Stepwise substitution in a nanobody against a YdhG-like domain-containing protein

The target is a YdhG-like domain-containing protein from Aurantimicrobium, and the sequence used here may be only one domain of it. The binder is a nanobody of 126 residues, numbered sequentially along the chain. Both the structures and the binding outcomes described below are computed, and only experiment could confirm them.

Target sequence: MNDVVKYNEGSDPTNRPVIDFLFEEFQQALPTATFKVWHGAPVFFLEDIPVVGYQDHKHGVKVLFWSGKDFSEPGLLGIGKHRAAGITYTEVDAINVEDLRRYLRLSSEIIWDYRQLRSQN

Starting nanobody: QVQLQESGGGLVQAGGSLTLSCAVSGLTVSNAEMGWFRQAPGKEREFVAAITSSGGSTYYTDSVKGRFTISRDNAKNTVFLQMNSLKPEDTAVYYCAANPKPGLIIRRSAKLYDYWGQGTQVTVSS

Here is the predicted structure of the unmutated complex.
Amino acid sequence: MNDVVKYNEGSDPTNRPVIDFLFEEFQQALPTATFKVWHGAPVFFLEDIPVVGYQDHKHGVKVLFWSGKDFSEPGLLGIGKHRAAGITYTEVDAINVEDLRRYLRLSSEIIWDYRQLRSQN
Amino acid sequence: QVQLQESGGGLVQAGGSLTLSCAVSGLTVSNAEMGWFRQAPGKEREFVAAITSSGGSTYYTDSVKGRFTISRDNAKNTVFLQMNSLKPEDTAVYYCAANPKPGLIIRRSAKLYDYWGQGTQVTVSS
């Protein structure tokens, strides 16, 4: 069993519909990405660079776009000191699918090369 | 005024190699993200390769990874695309593109690049 599939099956039942929807949407938007559990949560990679992930939390599913600060998207909140930004989804019916699909397209188009982070000031 | 001029295209047999060059004036290639795109007849312009302004990191579309190499010569203000193991599917007009925004960001969409060359034809015969 793929470790992401195992993660999804073990998620909080309240969040499971959101997680299953996101997993399908991510695969459709990023068909060439690889995915695995990385630092405790599912993460999708393009050319070994993390681009998007989700994590089961008590009050919803947190989605992180690893280059999200560079998307110019007001619906995404910057997280941490690098280029990531995120959004939390609590119900499938509350997901703005058009926005989500736009964020996913941007994550495939604007890629901050985290592989080089330690070599750059 | 920014100008990008591609050269090095031509007709080549499958399995062969070509080197494309992009001579740049009006901006410094080491301060810009530089990219190569290609457009086959009837298709949208697609991303091929990019090199970042900082650190010189490179990124390639999956179909050319391991066969193509983007590089730059800062002294000549020139960007190159070395194309090896060419396939008929590589037949296209190849465009050099520049984005003068420094950083570690690679842009895979043509609409996100500010400056373009006029293109050079690559034709790979079977």

The site on the target combines a greasy surface with a good deal of charge. Its strands supply L46, I49, I110, I111 and W112, which offer apolar and aromatic surface. Around them lie the acidic residues E47, D70, E109 and D113, the basic residue R105, and the polar residues S108 and Q116.

The starting nanobody meets this site mainly through CDR2 and CDR3. In CDR2, S57 hydrogen-bonds to the target's D113 and touches Q116, while Y59 lies against E47, I49 and I111. In CDR3, the backbones of L104, I106 and R108 hydrogen-bond to the backbones of D113, I111 and E109 respectively. The side chain of R108 also hydrogen-bonds to the backbone of S108, I105 rests on D70 and W112, and L112 covers I110. Close by, K111 sits near R105, a residue of like charge. From the framework, K65 forms a salt bridge with E47. Each step below is applied to the best design so far, called the incumbent, and is compared with it.

The first step is a single substitution in CDR3, R to W at position 107. In the starting design R107 makes only slight contact with the target's E109. With tryptophan there, the modelled interaction gets weaker, and the starting design remains the incumbent. W107 has no reliably modelled position against the target. A likely reason is that the substitution removes a positive charge near an acidic residue and puts a bulky, uncharged ring in its place.

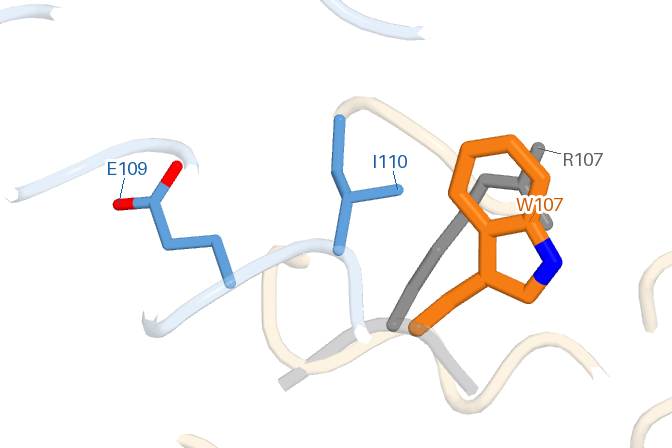
Close-up of R to W at position 107, with the old side chain in gray, the new one in orange, and the target's E109 and I110 in blue. Here and below, any dashes link polar atoms that lie close in one sampled model; a bond that most other predictions lack is treated as absent in the text.

The next step makes two substitutions together, Y to W at position 59 in CDR2 and K to R at position 111 in CDR3. Y59 touches E47, I49 and I111 on the target, and K111 sits near R105 without a favorable partner. The modelled interaction gets stronger, and the double variant becomes the incumbent. W59 keeps the contacts of Y59 and adds L46, while R111 forms a salt bridge with E109. Larger aromatic surface and a new charge pairing may both help, but this step cannot divide the gain between them.

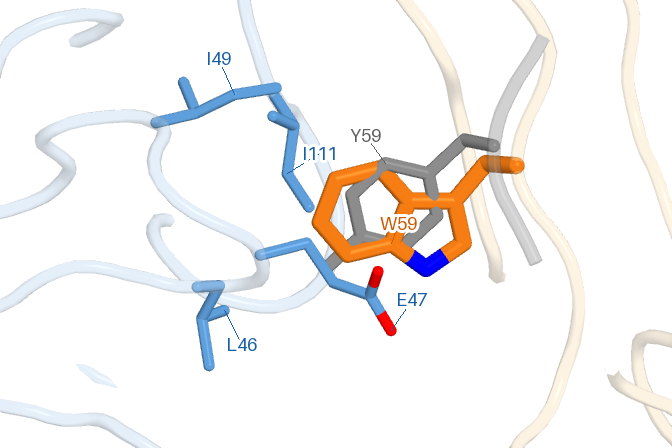
Close-up of Y to W at position 59, with the target's L46, E47, I49 and I111.

At position 112 in CDR3, L is then replaced by F. L112 lies against the target's E109 and I110. The substitution makes the modelled interaction weaker, so L112 stays. F112 still covers I110 but no longer touches E109. The larger, rigid ring probably fits this spot less well than the leucine does.

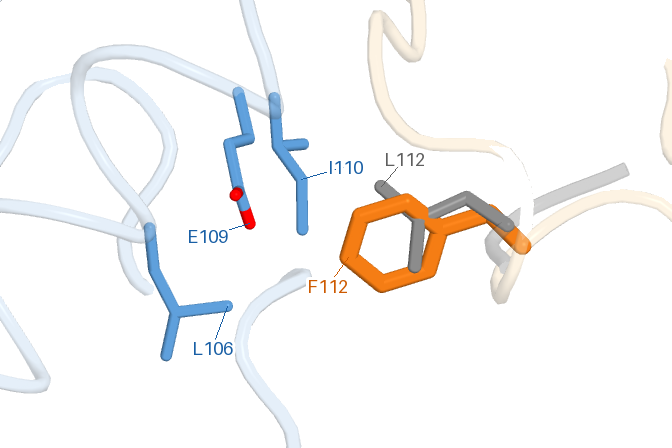
Close-up of L to F at position 112, with the target's L106, E109 and I110.

Two substitutions follow in one step, W to Y at position 59 and R to S at position 108. W59 covers L46, E47, I49 and I111. R108 touches I111, hydrogen-bonds through its side chain to the backbone of S108, and pairs backbone to backbone with E109. The modelled interaction gets much weaker, and the incumbent is unchanged. Neither new residue is placed with confidence. Serine lacks the length and charge of arginine, and tyrosine has a smaller ring system than tryptophan, so either loss could contribute; the step does not separate them.

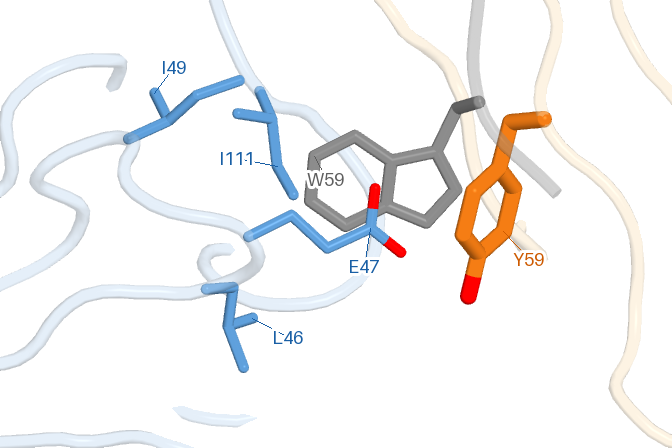
Close-up of W to Y at position 59, with the target's L46, E47, I49 and I111.

W to Y at position 59 comes again in the following step, this time with R to S at position 111. W59 has the same four neighbors as before, and R111 holds its salt bridge with the target's E109. Again the modelled interaction becomes much weaker, and both substitutions are dropped. The model gives no dependable position for Y59 or S111. Serine carries no charge and cannot form the salt bridge with E109, which probably accounts for part of the loss, though the share due to position 59 remains open.

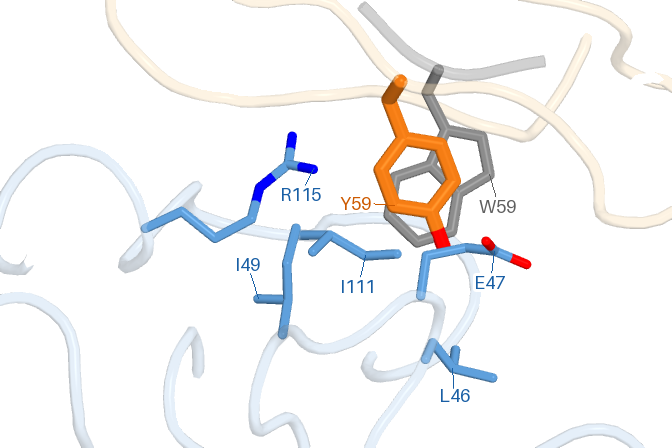
Close-up of W to Y at position 59, with the target's L46, E47, I49, I111 and R115.

Attention moves to position 57 in CDR2, where S becomes G. S57 hydrogen-bonds to D113 and lies against both D113 and Q116. The modelled interaction stays about the same, and the incumbent is kept. G57 has no side chain to form the hydrogen bond and keeps only marginal contact with D113 and Q116. The side-chain contacts of S57 therefore seem to contribute little to the predicted strength.

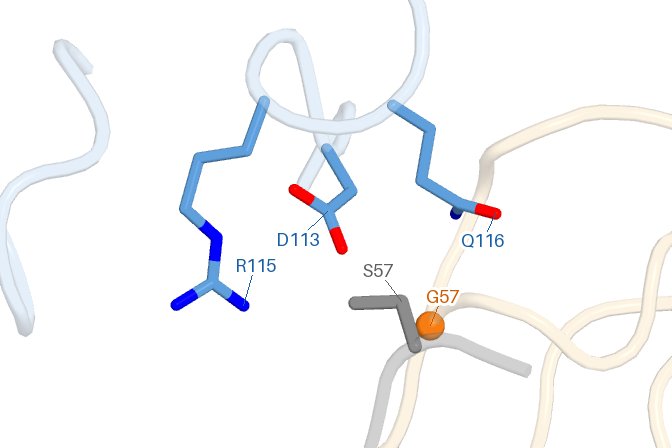
Close-up of S to G at position 57, with the target's D113, R115 and Q116.

Position 57 changes once more, now from S to K, together with R to N at position 107. S57 has its hydrogen bond to D113 and its contact with Q116, and R107 only grazes E109. The modelled interaction gets much weaker, and neither substitution is carried forward. Neither K57 nor N107 has a trustworthy modelled position. Lysine is long and flexible where serine is small, and asparagine lacks the charge of arginine. Either change may be at fault, and the pair leaves the question undecided.

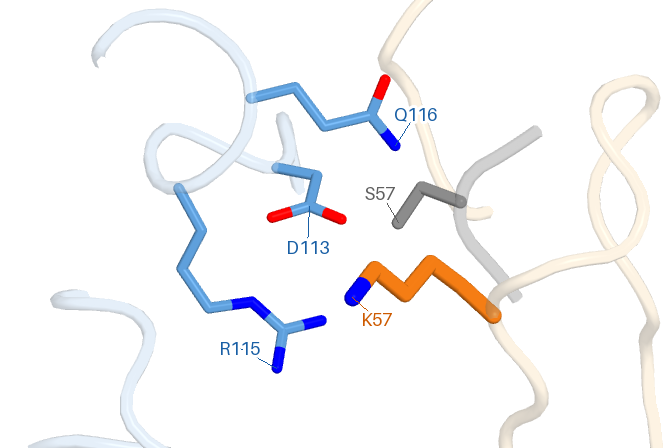
Close-up of S to K at position 57, with the target's D113, R115 and Q116.

A single substitution, S to N at position 57, comes next, replacing the same hydrogen bond to D113 and the same contacts with D113 and Q116. The modelled interaction is essentially unchanged, and S57 is retained. N57 keeps the hydrogen bond to D113 but loses Q116, and elsewhere the binder's L104 loses its contact with W112. Asparagine is polar like serine, which may be why the hydrogen bond survives.

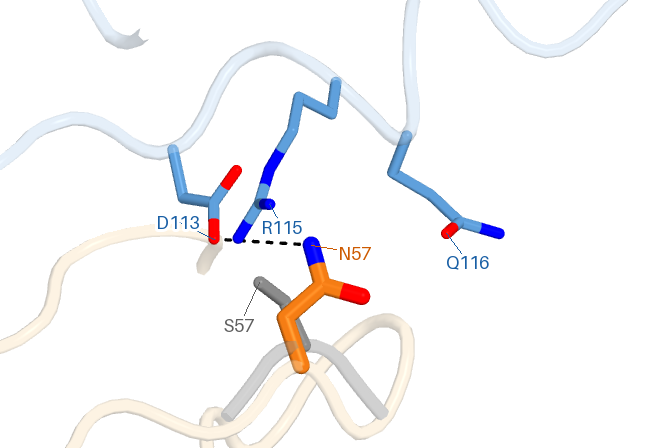
Close-up of S to N at position 57, with the target's D113, R115 and Q116.

The same serine, with the same contacts to D113 and Q116, is then replaced by T. No real difference appears in the modelled interaction, and the incumbent again stands. T57 preserves the hydrogen bond to D113 and gives up the contact with Q116. Threonine has the same hydroxyl group as serine and only a little more bulk, so a near-neutral result is plausible.

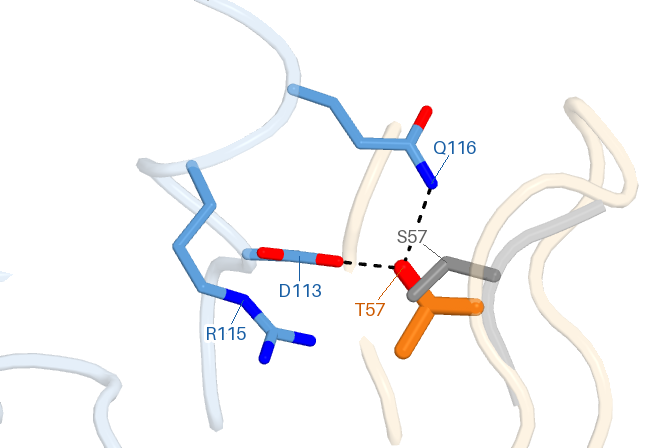
Close-up of S to T at position 57, with the target's D113, R115 and Q116.

In CDR3, the next step combines I to L at position 105 with S to G at position 109. I105 rests on the target's D70 and W112, and S109 touches E109. The modelled interaction gets much weaker, and both original residues stay. Neither L105 nor G109 is positioned with any certainty. Leucine is as greasy as isoleucine but differently shaped, and glycine removes a side chain altogether. Which of the two matters more cannot be told from this step.

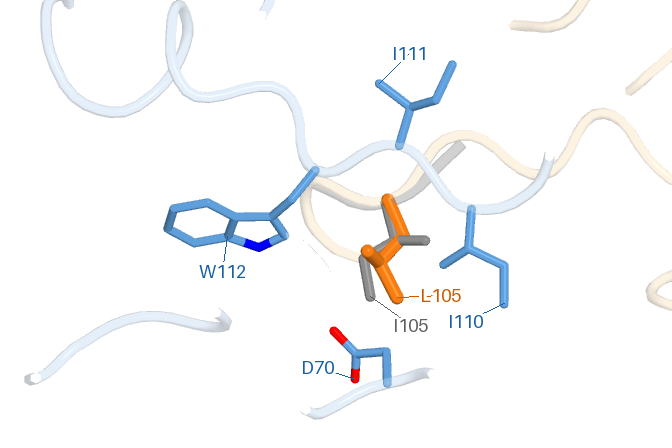
Close-up of I to L at position 105, with the target's D70, I110, I111 and W112.

Position 109 is then changed alone, from S to A. S109 lies against the target's E109 and makes no hydrogen bond to it. The modelled interaction gets stronger, and A109 joins the incumbent. A109 touches the same glutamate, so the contacts do not explain the gain. They do suggest that the serine hydroxyl is not needed here.

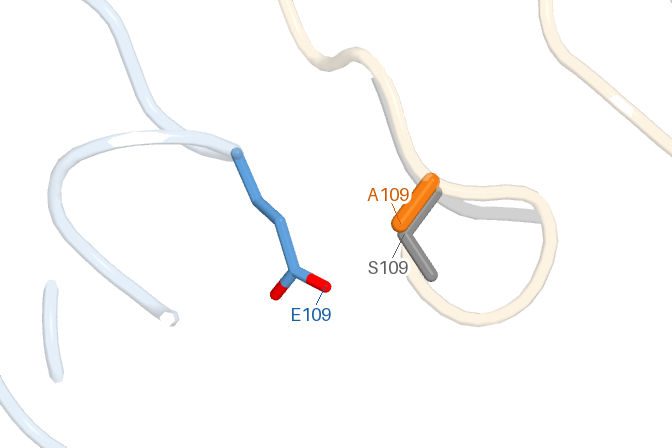
Close-up of S to A at position 109, with the target's E109.

The following step is R to K at position 111. R111 forms the salt bridge with E109 while lying near R105, a target residue of like charge. The modelled interaction gets much weaker, and R111 remains. K111 keeps the positive charge but has only slight contact with E109, and the salt bridge is gone. Losing that pairing while staying in a region that also holds R105 is a likely reason for the drop.

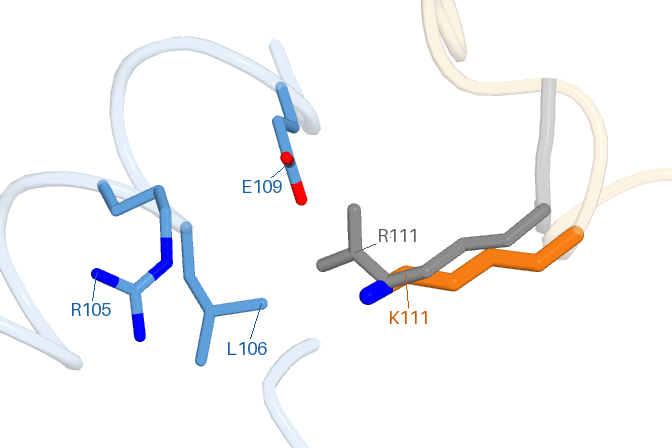
Close-up of R to K at position 111, with the target's R105, L106 and E109.

At position 108, R is replaced by H. R108 lies against the target's I111 and pairs backbone to backbone with E109. The substitution leaves the modelled interaction much weaker, and R108 is kept. H108 cannot be placed reliably. Histidine is shorter than arginine and usually uncharged at neutral pH, so it probably cannot replace the long, positively charged side chain beside E109.

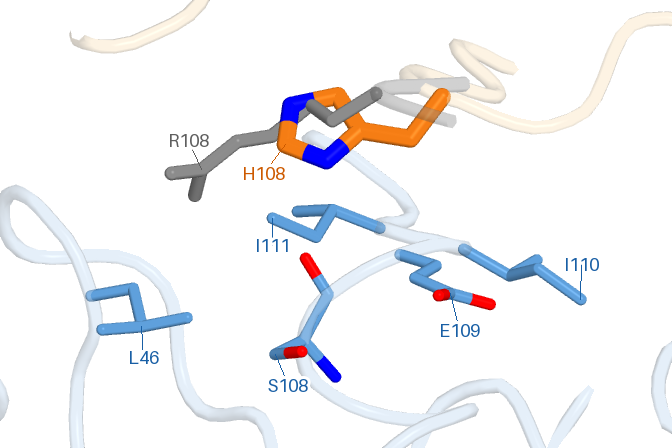
Close-up of R to H at position 108, with the target's L46, S108, E109, I110 and I111.

The next substitution is L to D at position 104 in CDR3. L104 lies against W112, Q116 and L117, and its backbone hydrogen-bonds to the backbone of D113. The modelled interaction gets stronger, and D104 enters the incumbent. D104 keeps the backbone hydrogen bond and the contact with Q116 but loses W112 and L117. Fewer contacts do not explain a gain, least of all for an acid near D113, though a polar side chain may suit the polar Q116.

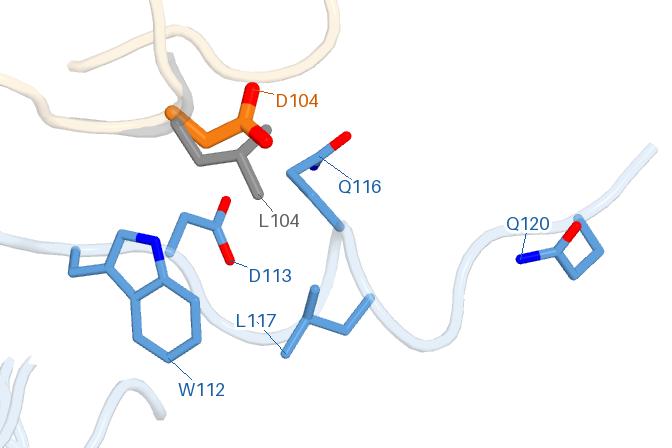
Close-up of L to D at position 104, with the target's W112, D113, Q116, L117 and Q120.

W to Y at position 59 is now tried by itself. W59 covers L46, E47, I49 and I111. The modelled interaction gets weaker, and W59 stays. Y59 still touches E47, I49 and I111 but loses L46. The smaller aromatic side chain probably buries less of the target's greasy surface.

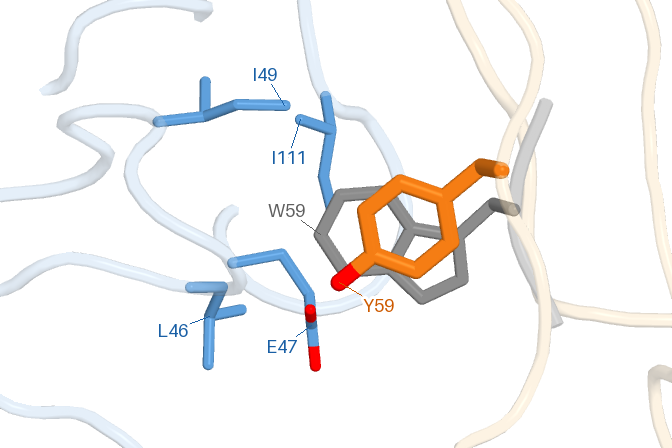
Close-up of W to Y at position 59, with the target's L46, E47, I49 and I111.

The best design overall is therefore the incumbent with W59, D104, A109 and R111. Its modelled interaction is much stronger than that of the starting nanobody, although confidence in its predicted interface is only moderate.

Final nanobody: QVQLQESGGGLVQAGGSLTLSCAVSGLTVSNAEMGWFRQAPGKEREFVAAITSSGGSTWYTDSVKGRFTISRDNAKNTVFLQMNSLKPEDTAVYYCAANPKPGDIIRRAARLYDYWGQGTQVTVSS

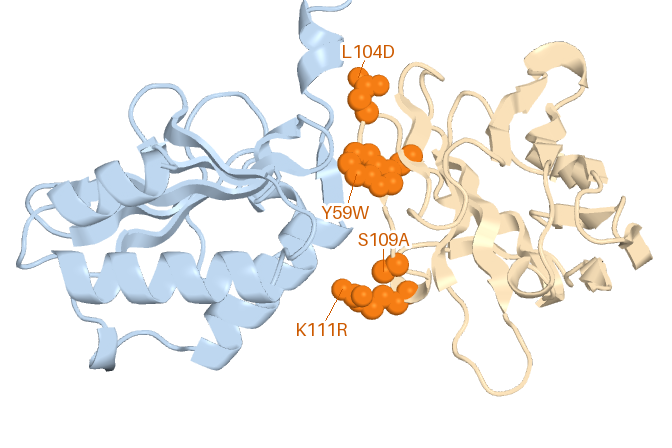
The whole final complex, with the target in pale blue, the binder in pale orange, and the side chains that differ from the start as orange spheres.

For this target, the predictions favor a large aromatic side chain at position 59, over the greasy patch of L46, I49 and I111. Tryptophan does better than tyrosine when the two are compared alone. They also favor arginine at positions 108 and 111, near E109. Histidine at 108 and lysine at 111 each cost a great deal on their own, so positive charge alone is not enough at 111.

Shape and size matter elsewhere in CDR3. Leucine is preferred to phenylalanine at 112, and alanine to serine at 109. Aspartate is preferred to leucine at 104, for reasons the contacts leave unclear. I105 is best kept beside D70 and W112, but the evidence is weaker, because its only replacement came together with glycine at 109. Tryptophan at 107 is best avoided, and asparagine there is doubtful, having been tried only alongside lysine at 57.

Position 57 is tolerant: serine, glycine, asparagine and threonine are predicted to perform about equally, while lysine remains suspect but unproven. The salt bridge between K65 and the target's E47 persists in the final model, but no step tests it.